The target is an Hpt domain-containing protein from Desulfovibrio: MSTPGFDPDLFLEYLGDDRELAVELLTAFTEDAPVRLADLTSAVEALDFESATRSAHSLKGMCGVLRDREVAALALEMETAARTRDEAALHAALPKLTHGLREVLDRAAAFLASGPRAA

The starting binder is a 117-residue nanobody: EVQLVESGGGLVQPGGSLRLSCAASGGDSNMDLAGWFRQAPGKEREFVAAILLEAGLSAYADSVKGRFTISADNSKNTAYLQMNSLKPEDTAVYYCAKFRSGGKKDWGQGTLVTVSS

In silico complex, binder last:
């Protein structure tokens, strides 16, 4: 079974095979994405559709950088549901995005831990 | 073929500020994924900052975090580096880079920043 989602070889190729740059951007992702997910979750709970739209849009962009089409599509689904104020769609999609993003974060952490030598 | 031109370098006192610009022209000139590197005399080129504009992600070398800010404006095909609280160790030639698919970078020719009394 192939592993869906983050592909470090494609990500490195996108960055000109600059592993140091990849580490910097993935570190930023691992710090920022959980905050955006928490913001999105809070916005959905409060039915703050404008905040939910902004947070989902940000997550869509982040996941696109990592070349994870499946999670980026889930983030787009959330963004669309928020823009159209579709409460039921938001509640249905949020658990799927949360799970997918957790897997992306796990893979990013594994990549960061696989460096030549841990400091 | 895209061309990158850096500007904004100069002589500044410690604690001062400079803003570097990197304008892209020709070819695919958007600055969605751009970065700044620097090379001090006798040292290897090192990473300073990168931005991925679509994602709103910016990354910085530890030595510049909190002092430098990278940004980009694709309506002008330009990336910027705001450098505050400059220190003598920031003295270097600063290079702009545009990252492309297929593993390539386009480089500018560099702009000199000297931080000295």
């Amino acid at each position: 079974m192939s592993t869906p989602g983050f592909d470090p070889d494609l990500f490195l190729e996108y960055l000109g095979d600059d592993r140091e740059l990849a580490v910097e951007l993935l570190t930023a992702f691992t710090e920022d994405a959980p905050v955006r997910l928490a913001d999105l979750t809070s916005a959905v709970e409060a039915l703050d559709f404008e905040s939910a739209t902004r947070s989902a849009h940000s997550l869509k962009g982040m996941c696109g950088v990592l070349r994870d089409r499946e999670v980026a599509a889930l983030a787009l689904e959330m963004e669309t549901a928020a823009r159209t104020r579709d409460e039921a769609a938001l509640h249905a999609a949020l658990p799927k995005l949360t799970h997918g993003l957790r897997e992306v974060l796990d893979r990013a952490a594994a990549f960061l831990a696989s460096g030549p030598r841990a400091a | 073929e895209v061309q990158l031109v850096e500007s904004g370098g100069g002589l500044v006192q410690p604690g001062g500020s400079l803003r570097l610009s990197c304008a892209a022209s020709g070819g695919d000139s958007n600055m969605d994924l751009a970065g700044w590197f620097r090379q001090a005399p006798g040292k290897e080129r090192e990473f300073v900052a990168a931005i991925l504009l679509e994602a709103g992600l910016s990354a910085y070398a530890d030595s510049v975090k909190g002092r430098f800010t990278i940004s980009a404006d694709n309506s002008k095909n330009t990336a910027y580096l705001q450098m505050n609280s400059l220190k003598p160790e920031d003295t270097a030639v600063y290079y702009c880079a545009k990252f492309r698919s297929g593993g390539k970078k386009d480089w500018g020719q560099g702009t000199l920043v000297t931080v000295s009394s």

The site is mostly helical. It offers nonpolar side chains such as L21, L25, F29, M62 and V65, along with Y14 and charged residues including E24, D32 and R67. Both chains are numbered sequentially, without an antibody numbering scheme. All structures and binding effects described here are computed, and none is measured. Each step mutates the parent, meaning the best design so far, which is replaced only when a variant outperforms it.

What does F99V do to a CDR3 residue that rests against the target's L21? The mutation is predicted to be neutral, and the parent stays. Valine touches the target's L15 instead, so one nonpolar contact may simply substitute for another.

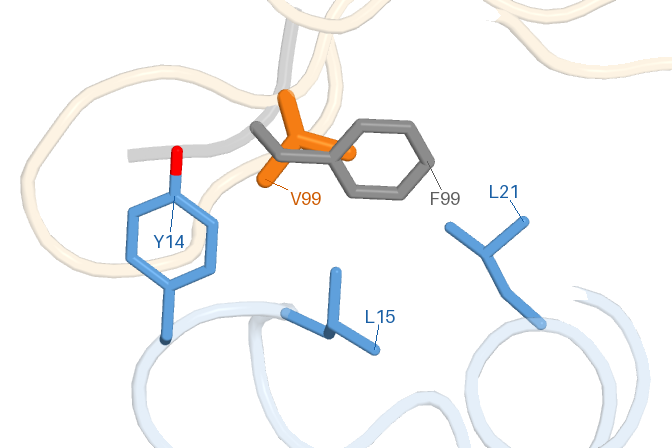
F99V near target Y14, L15 and L21, with the old side chain gray, the new one orange and target residues blue. In every panel, a dashed line is a polar contact in that particular model; a bond that most other predictions lack is treated as absent in the text.

In CDR2, A59 lies against the target's E24 and L25. How does A59I fare? The modelled interface deteriorates sharply, and no reliable pose emerges. Alanine probably occupies a gap too narrow for a branched side chain.

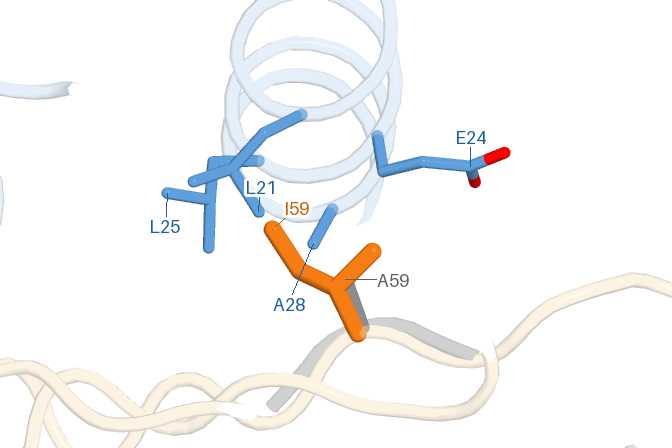
A59I overlaid on the earlier pose, near target L21, E24, L25 and A28.

What follows from L57M, where the CDR2 leucine meets the target's A28, F29 and D32? Computed binding goes down. Methionine contacts the target's L25 and M62 instead, suggesting that leucine's shape suits the original patch better.

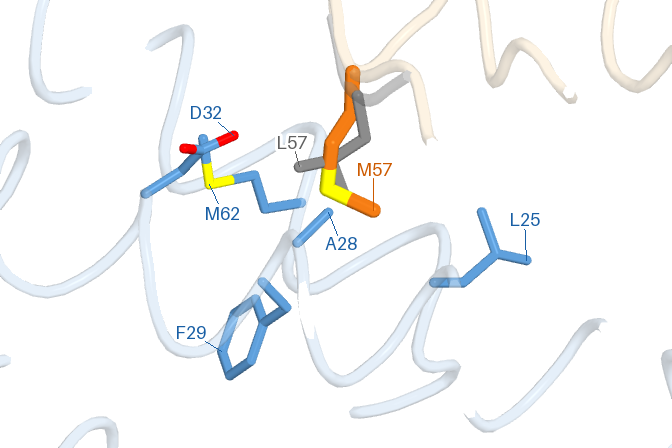
L57M with target L25, A28, F29, D32 and M62.

L33 in CDR1 touches the target's Y14, and L52 in CDR2 touches its V65. What happens with L33F and L52I together? Computed binding hardly moves, and neither is kept. F33 adds the target's L15 and I52 retains V65. CDR3 gains contacts with Y14 while the binder's L57 loses the target's F29, so gains and losses may cancel.

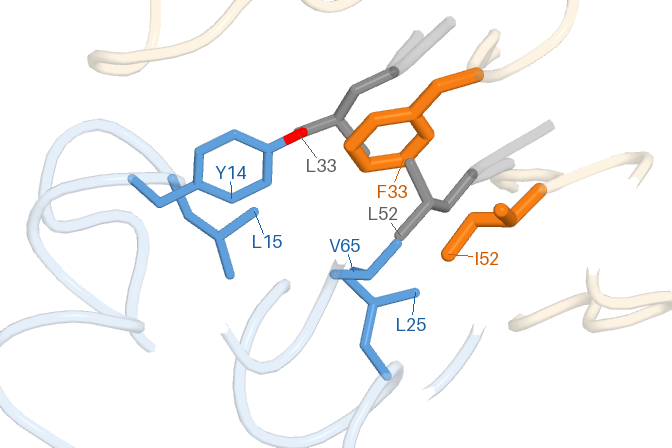
L33F and L52I with target Y14, L15, L25 and V65.

How about L33N, at the same leucine beside the target's Y14? The calculation strongly disfavors it and finds no dependable pose. A polar amide is probably a poor substitute for a hydrocarbon against this aromatic ring.

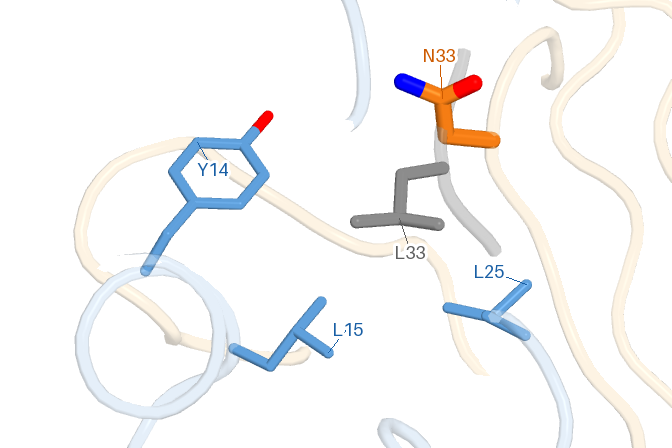
L33N near target Y14, L15 and L25.

What comes of L33W with A55W, replacing the leucine on the target's Y14 and the CDR2 alanine on its G61 and M62? The pair is predicted to impair binding. Both tryptophans touch more of the target, and W55 hydrogen-bonds to its D32. However, the pose shifts, and the binder's A59 loses the target's E24 and L25. The added bulk may unseat the nanobody, though neither mutation can be blamed alone.

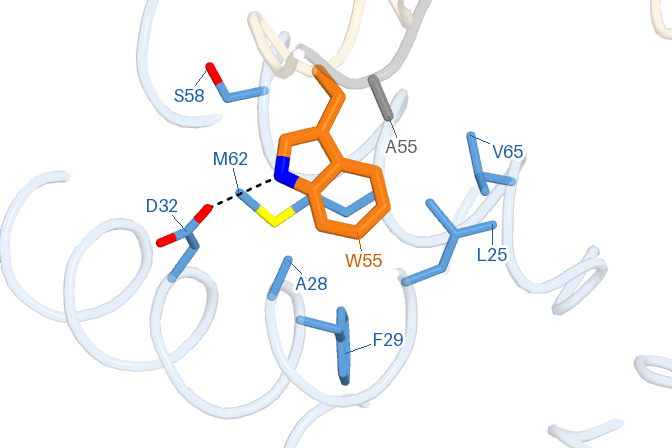
A55W with target L25, A28, F29, D32, S58, M62 and V65.

What does A55S alone do at that contact with the target's G61 and M62? The modelled interface improves greatly, and this variant becomes the parent. Serine sits against the target's S58 and M62. The binder's L33, F47 and L52 gain the target's V65, E20 and M62, respectively, although its K105 loses a salt bridge to D18. A small, polar residue may let the whole face settle more snugly.

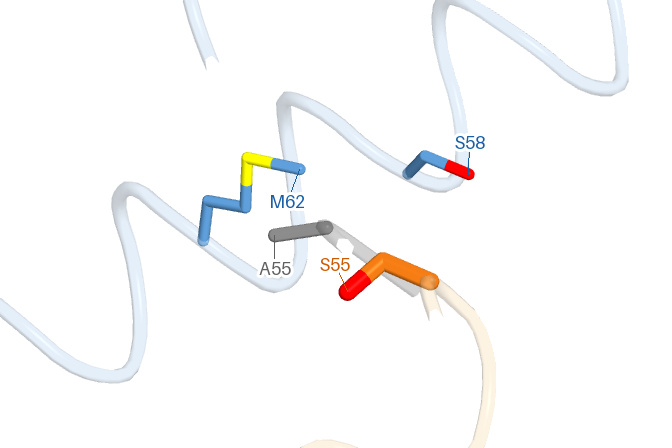
A55S near target S58 and M62, with the old binder overlaid on the new pose.

S55 now meets the target's S58 and M62, and L57 its L25, A28, F29 and D32. How do S55K and L57Y fare together? They are predicted to be highly deleterious, leaving no trustworthy pose. Two larger side chains may crowd the helices, but their effects cannot be separated.

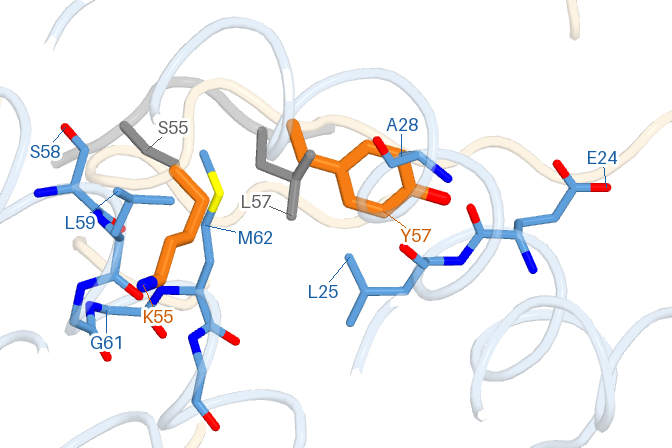
S55K and L57Y overlaid on the earlier pose, near target residues including L25, A28, S58 and M62.

What is the effect of L57S on that patch of target L25, A28, F29 and D32? The calculation disfavors it. Serine forms a hydrogen bond to the target's D32, which apparently does not repay the lost nonpolar packing.

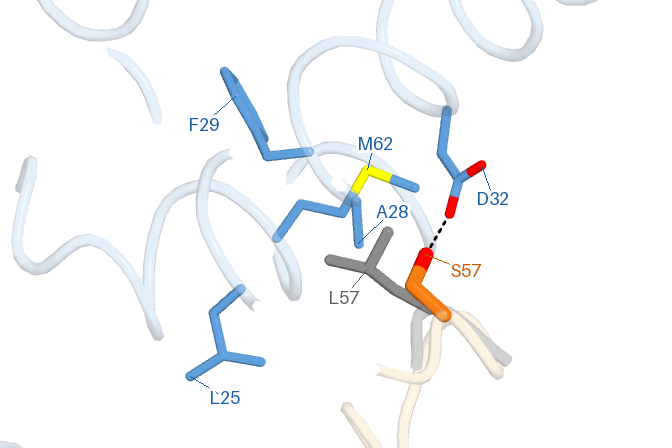
L57S with target L25, A28, F29, D32 and M62.

The parent's L33 touches the target's Y14 and V65. What does L33Y bring? Computed binding falls steeply, with no well-defined pose. Phenylalanine was tolerated in an earlier pair, so burying the hydroxyl may be the difficulty, although the parent has since changed.

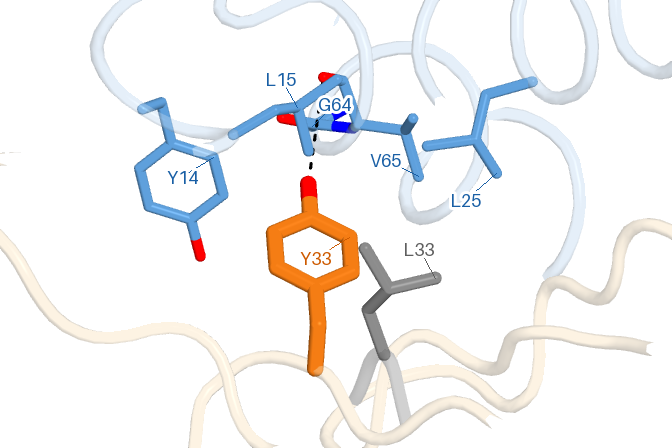
L33Y near target Y14, L15, L25, G64 and V65.

What if L33Y, at the target's Y14 and V65, is combined with S55D, at its S58 and M62? The calculation again strongly disfavors the variant and settles on no pose. L33Y alone does the same, so this says little about aspartate.

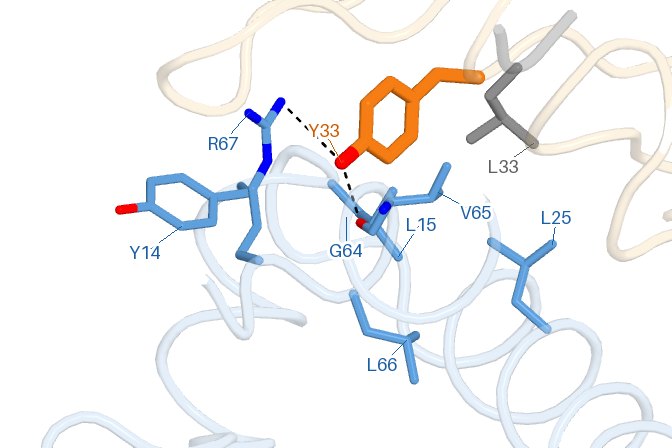
L33Y near target residues including Y14, L25, V65 and R67.

G102 in CDR3 only grazes the target's E13. What does G102V do? It is predicted to be neutral and is not kept. Valine makes no lasting contact. The binder's D32 gains bonds to the target's Y14 and R67, while L33 trades Y14 and V65 for L25 and G103 loses its backbone bond to E13. These changes may offset one another.

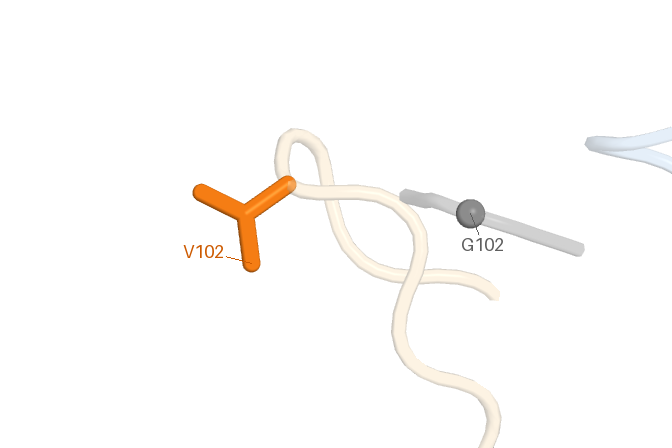
G102V, with the old binder overlaid on the new pose and no target residue close enough to draw.

The parent's own D32, in CDR1, has no stable target contact. How does D32E fare? It is predicted to improve binding and is carried forward. Glutamate forms a salt bridge with the target's R67, plausibly through its extra reach, though that bridge may not be the whole explanation.

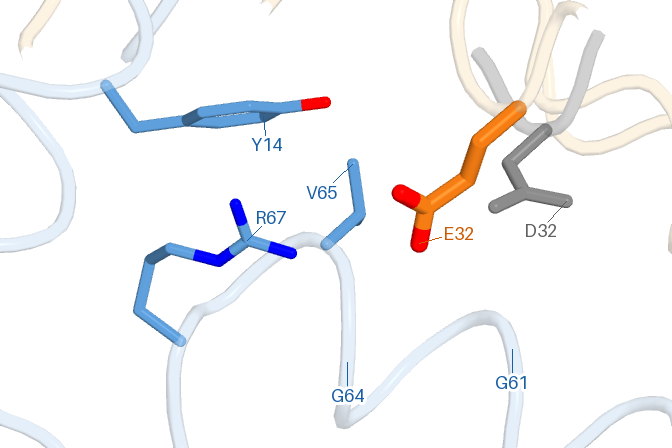
D32E with target Y14, G61, G64, V65 and R67.

What does E32G do to the residue now paired with the target's R67? Computed binding is about the same, and the parent keeps E32. Glycine makes no steady contact, so the bridge appears dispensable. The contacts do not explain why glycine matches glutamate when aspartate falls short.

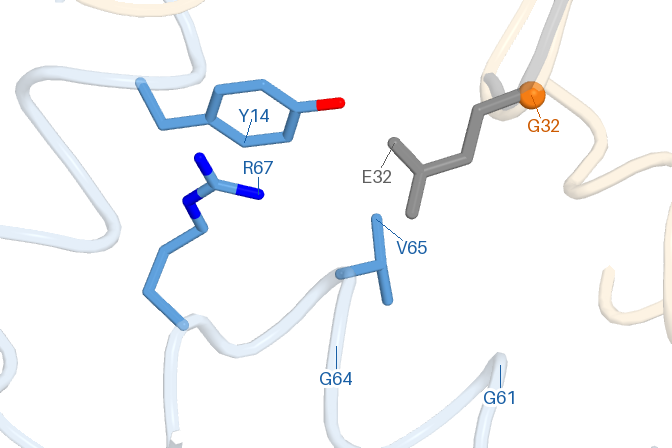
E32G with target Y14, G61, G64, V65 and R67.

What about S101A, at a CDR3 residue that brushes the target's Y14? The calculation shows no real preference, and serine stays. Alanine brushes Y14 just as lightly, suggesting that the hydroxyl contributes little.

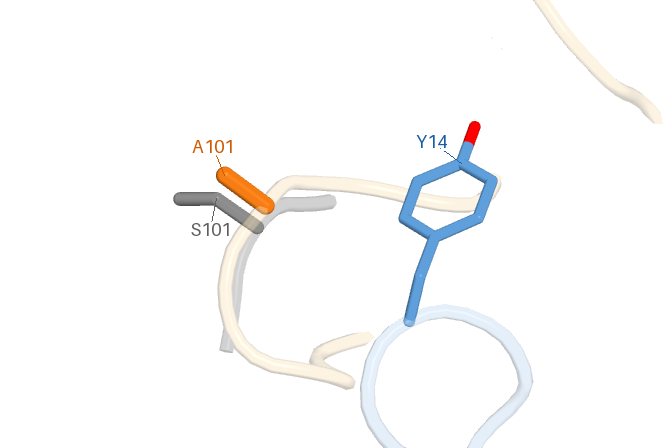
S101A beside target Y14.

L52 contacts the target's G61, M62 and V65, while G102 skims its E13. What do L52I and G102S do together? The pair is predicted to be beneficial, and both enter the parent. I52 adds the target's L25, whereas S102 has no steady partner. The binder's E32 gains a hydrogen bond to the target's Y14, and its E54 exchanges a hydrogen bond to H57 for a salt bridge to K60. Fuller packing and these polar contacts may help, but neither mutation is isolated.

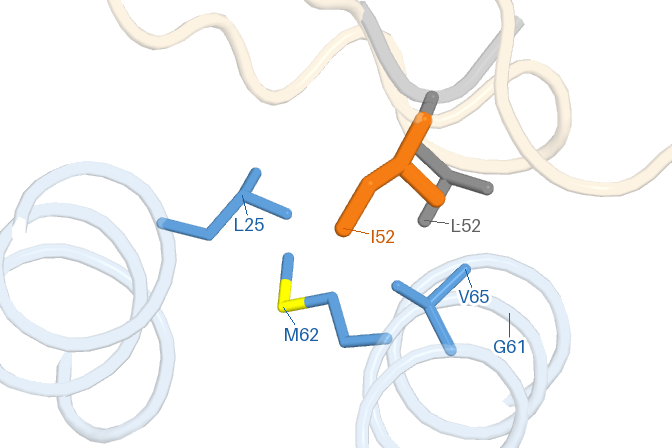
L52I with target L25, G61, M62 and V65.

L57 now lies on the target's A28, F29, D32 and M62, and R100 in CDR3 scarcely reaches its Y14. What results from L57W with R100L? Computed binding drops substantially. W57 keeps the nonpolar contacts and hydrogen-bonds to the target's D32, while L100 remains marginal. The binder's L33 loses the target's L25 and V65, and F47 loses E20. The bulky ring may disturb the fit, although removing the arginine could also contribute.

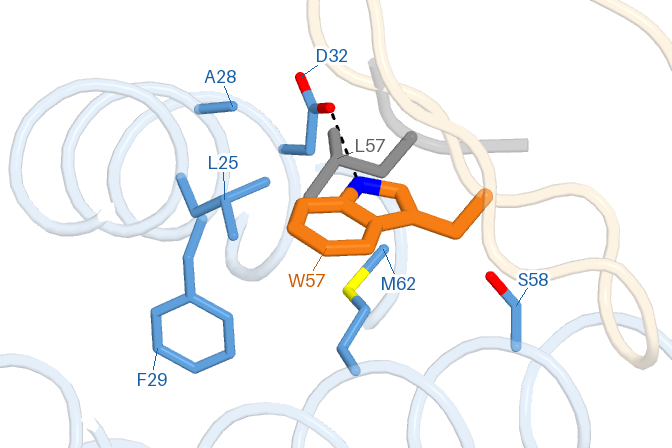
L57W with target L25, A28, F29, D32, S58 and M62.

The best design overall carries D32E, L52I, A55S and G102S. Its interface is modelled with confidence, and its predicted binding is far better than the starting design's: EVQLVESGGGLVQPGGSLRLSCAASGGDSNMELAGWFRQAPGKEREFVAAIILESGLSAYADSVKGRFTISADNSKNTAYLQMNSLKPEDTAVYYCAKFRSSGKKDWGQGTLVTVSS

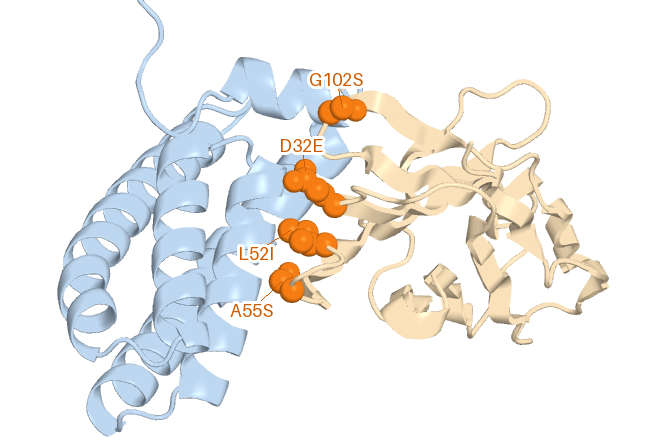
The final complex, with the target pale blue, the binder pale orange and side chains that differ from the start as orange spheres.

The predictions favor a compact, largely nonpolar face against this target. The binder's L33 and I52 cover the target's L25 and V65, with I52 also reaching M62. Leucine at binder position 57 suits the target's A28 and F29, and every variant replacing it fares worse. Small residues are favored beside it: serine at 55, the largest single gain, against the target's S58 and M62, and alanine at 59 against its E24 and L25. Framework F47 extends the face onto the target's L21, though it is never varied.

Around this core, the binder's E32, E54 and K65 pair with the target's R67, K60 and E24, respectively. Only position 32 is tested, and glycine serves about as well as glutamate there. CDR3 positions 99, 101 and 102 tolerate the substitutions tried. The calculations argue against asparagine or tyrosine at 33, isoleucine at 59, and giving up leucine at 57 for a hydrogen bond. They also disfavor every combination that puts a bulky residue at 55 or 57, even when it adds contacts.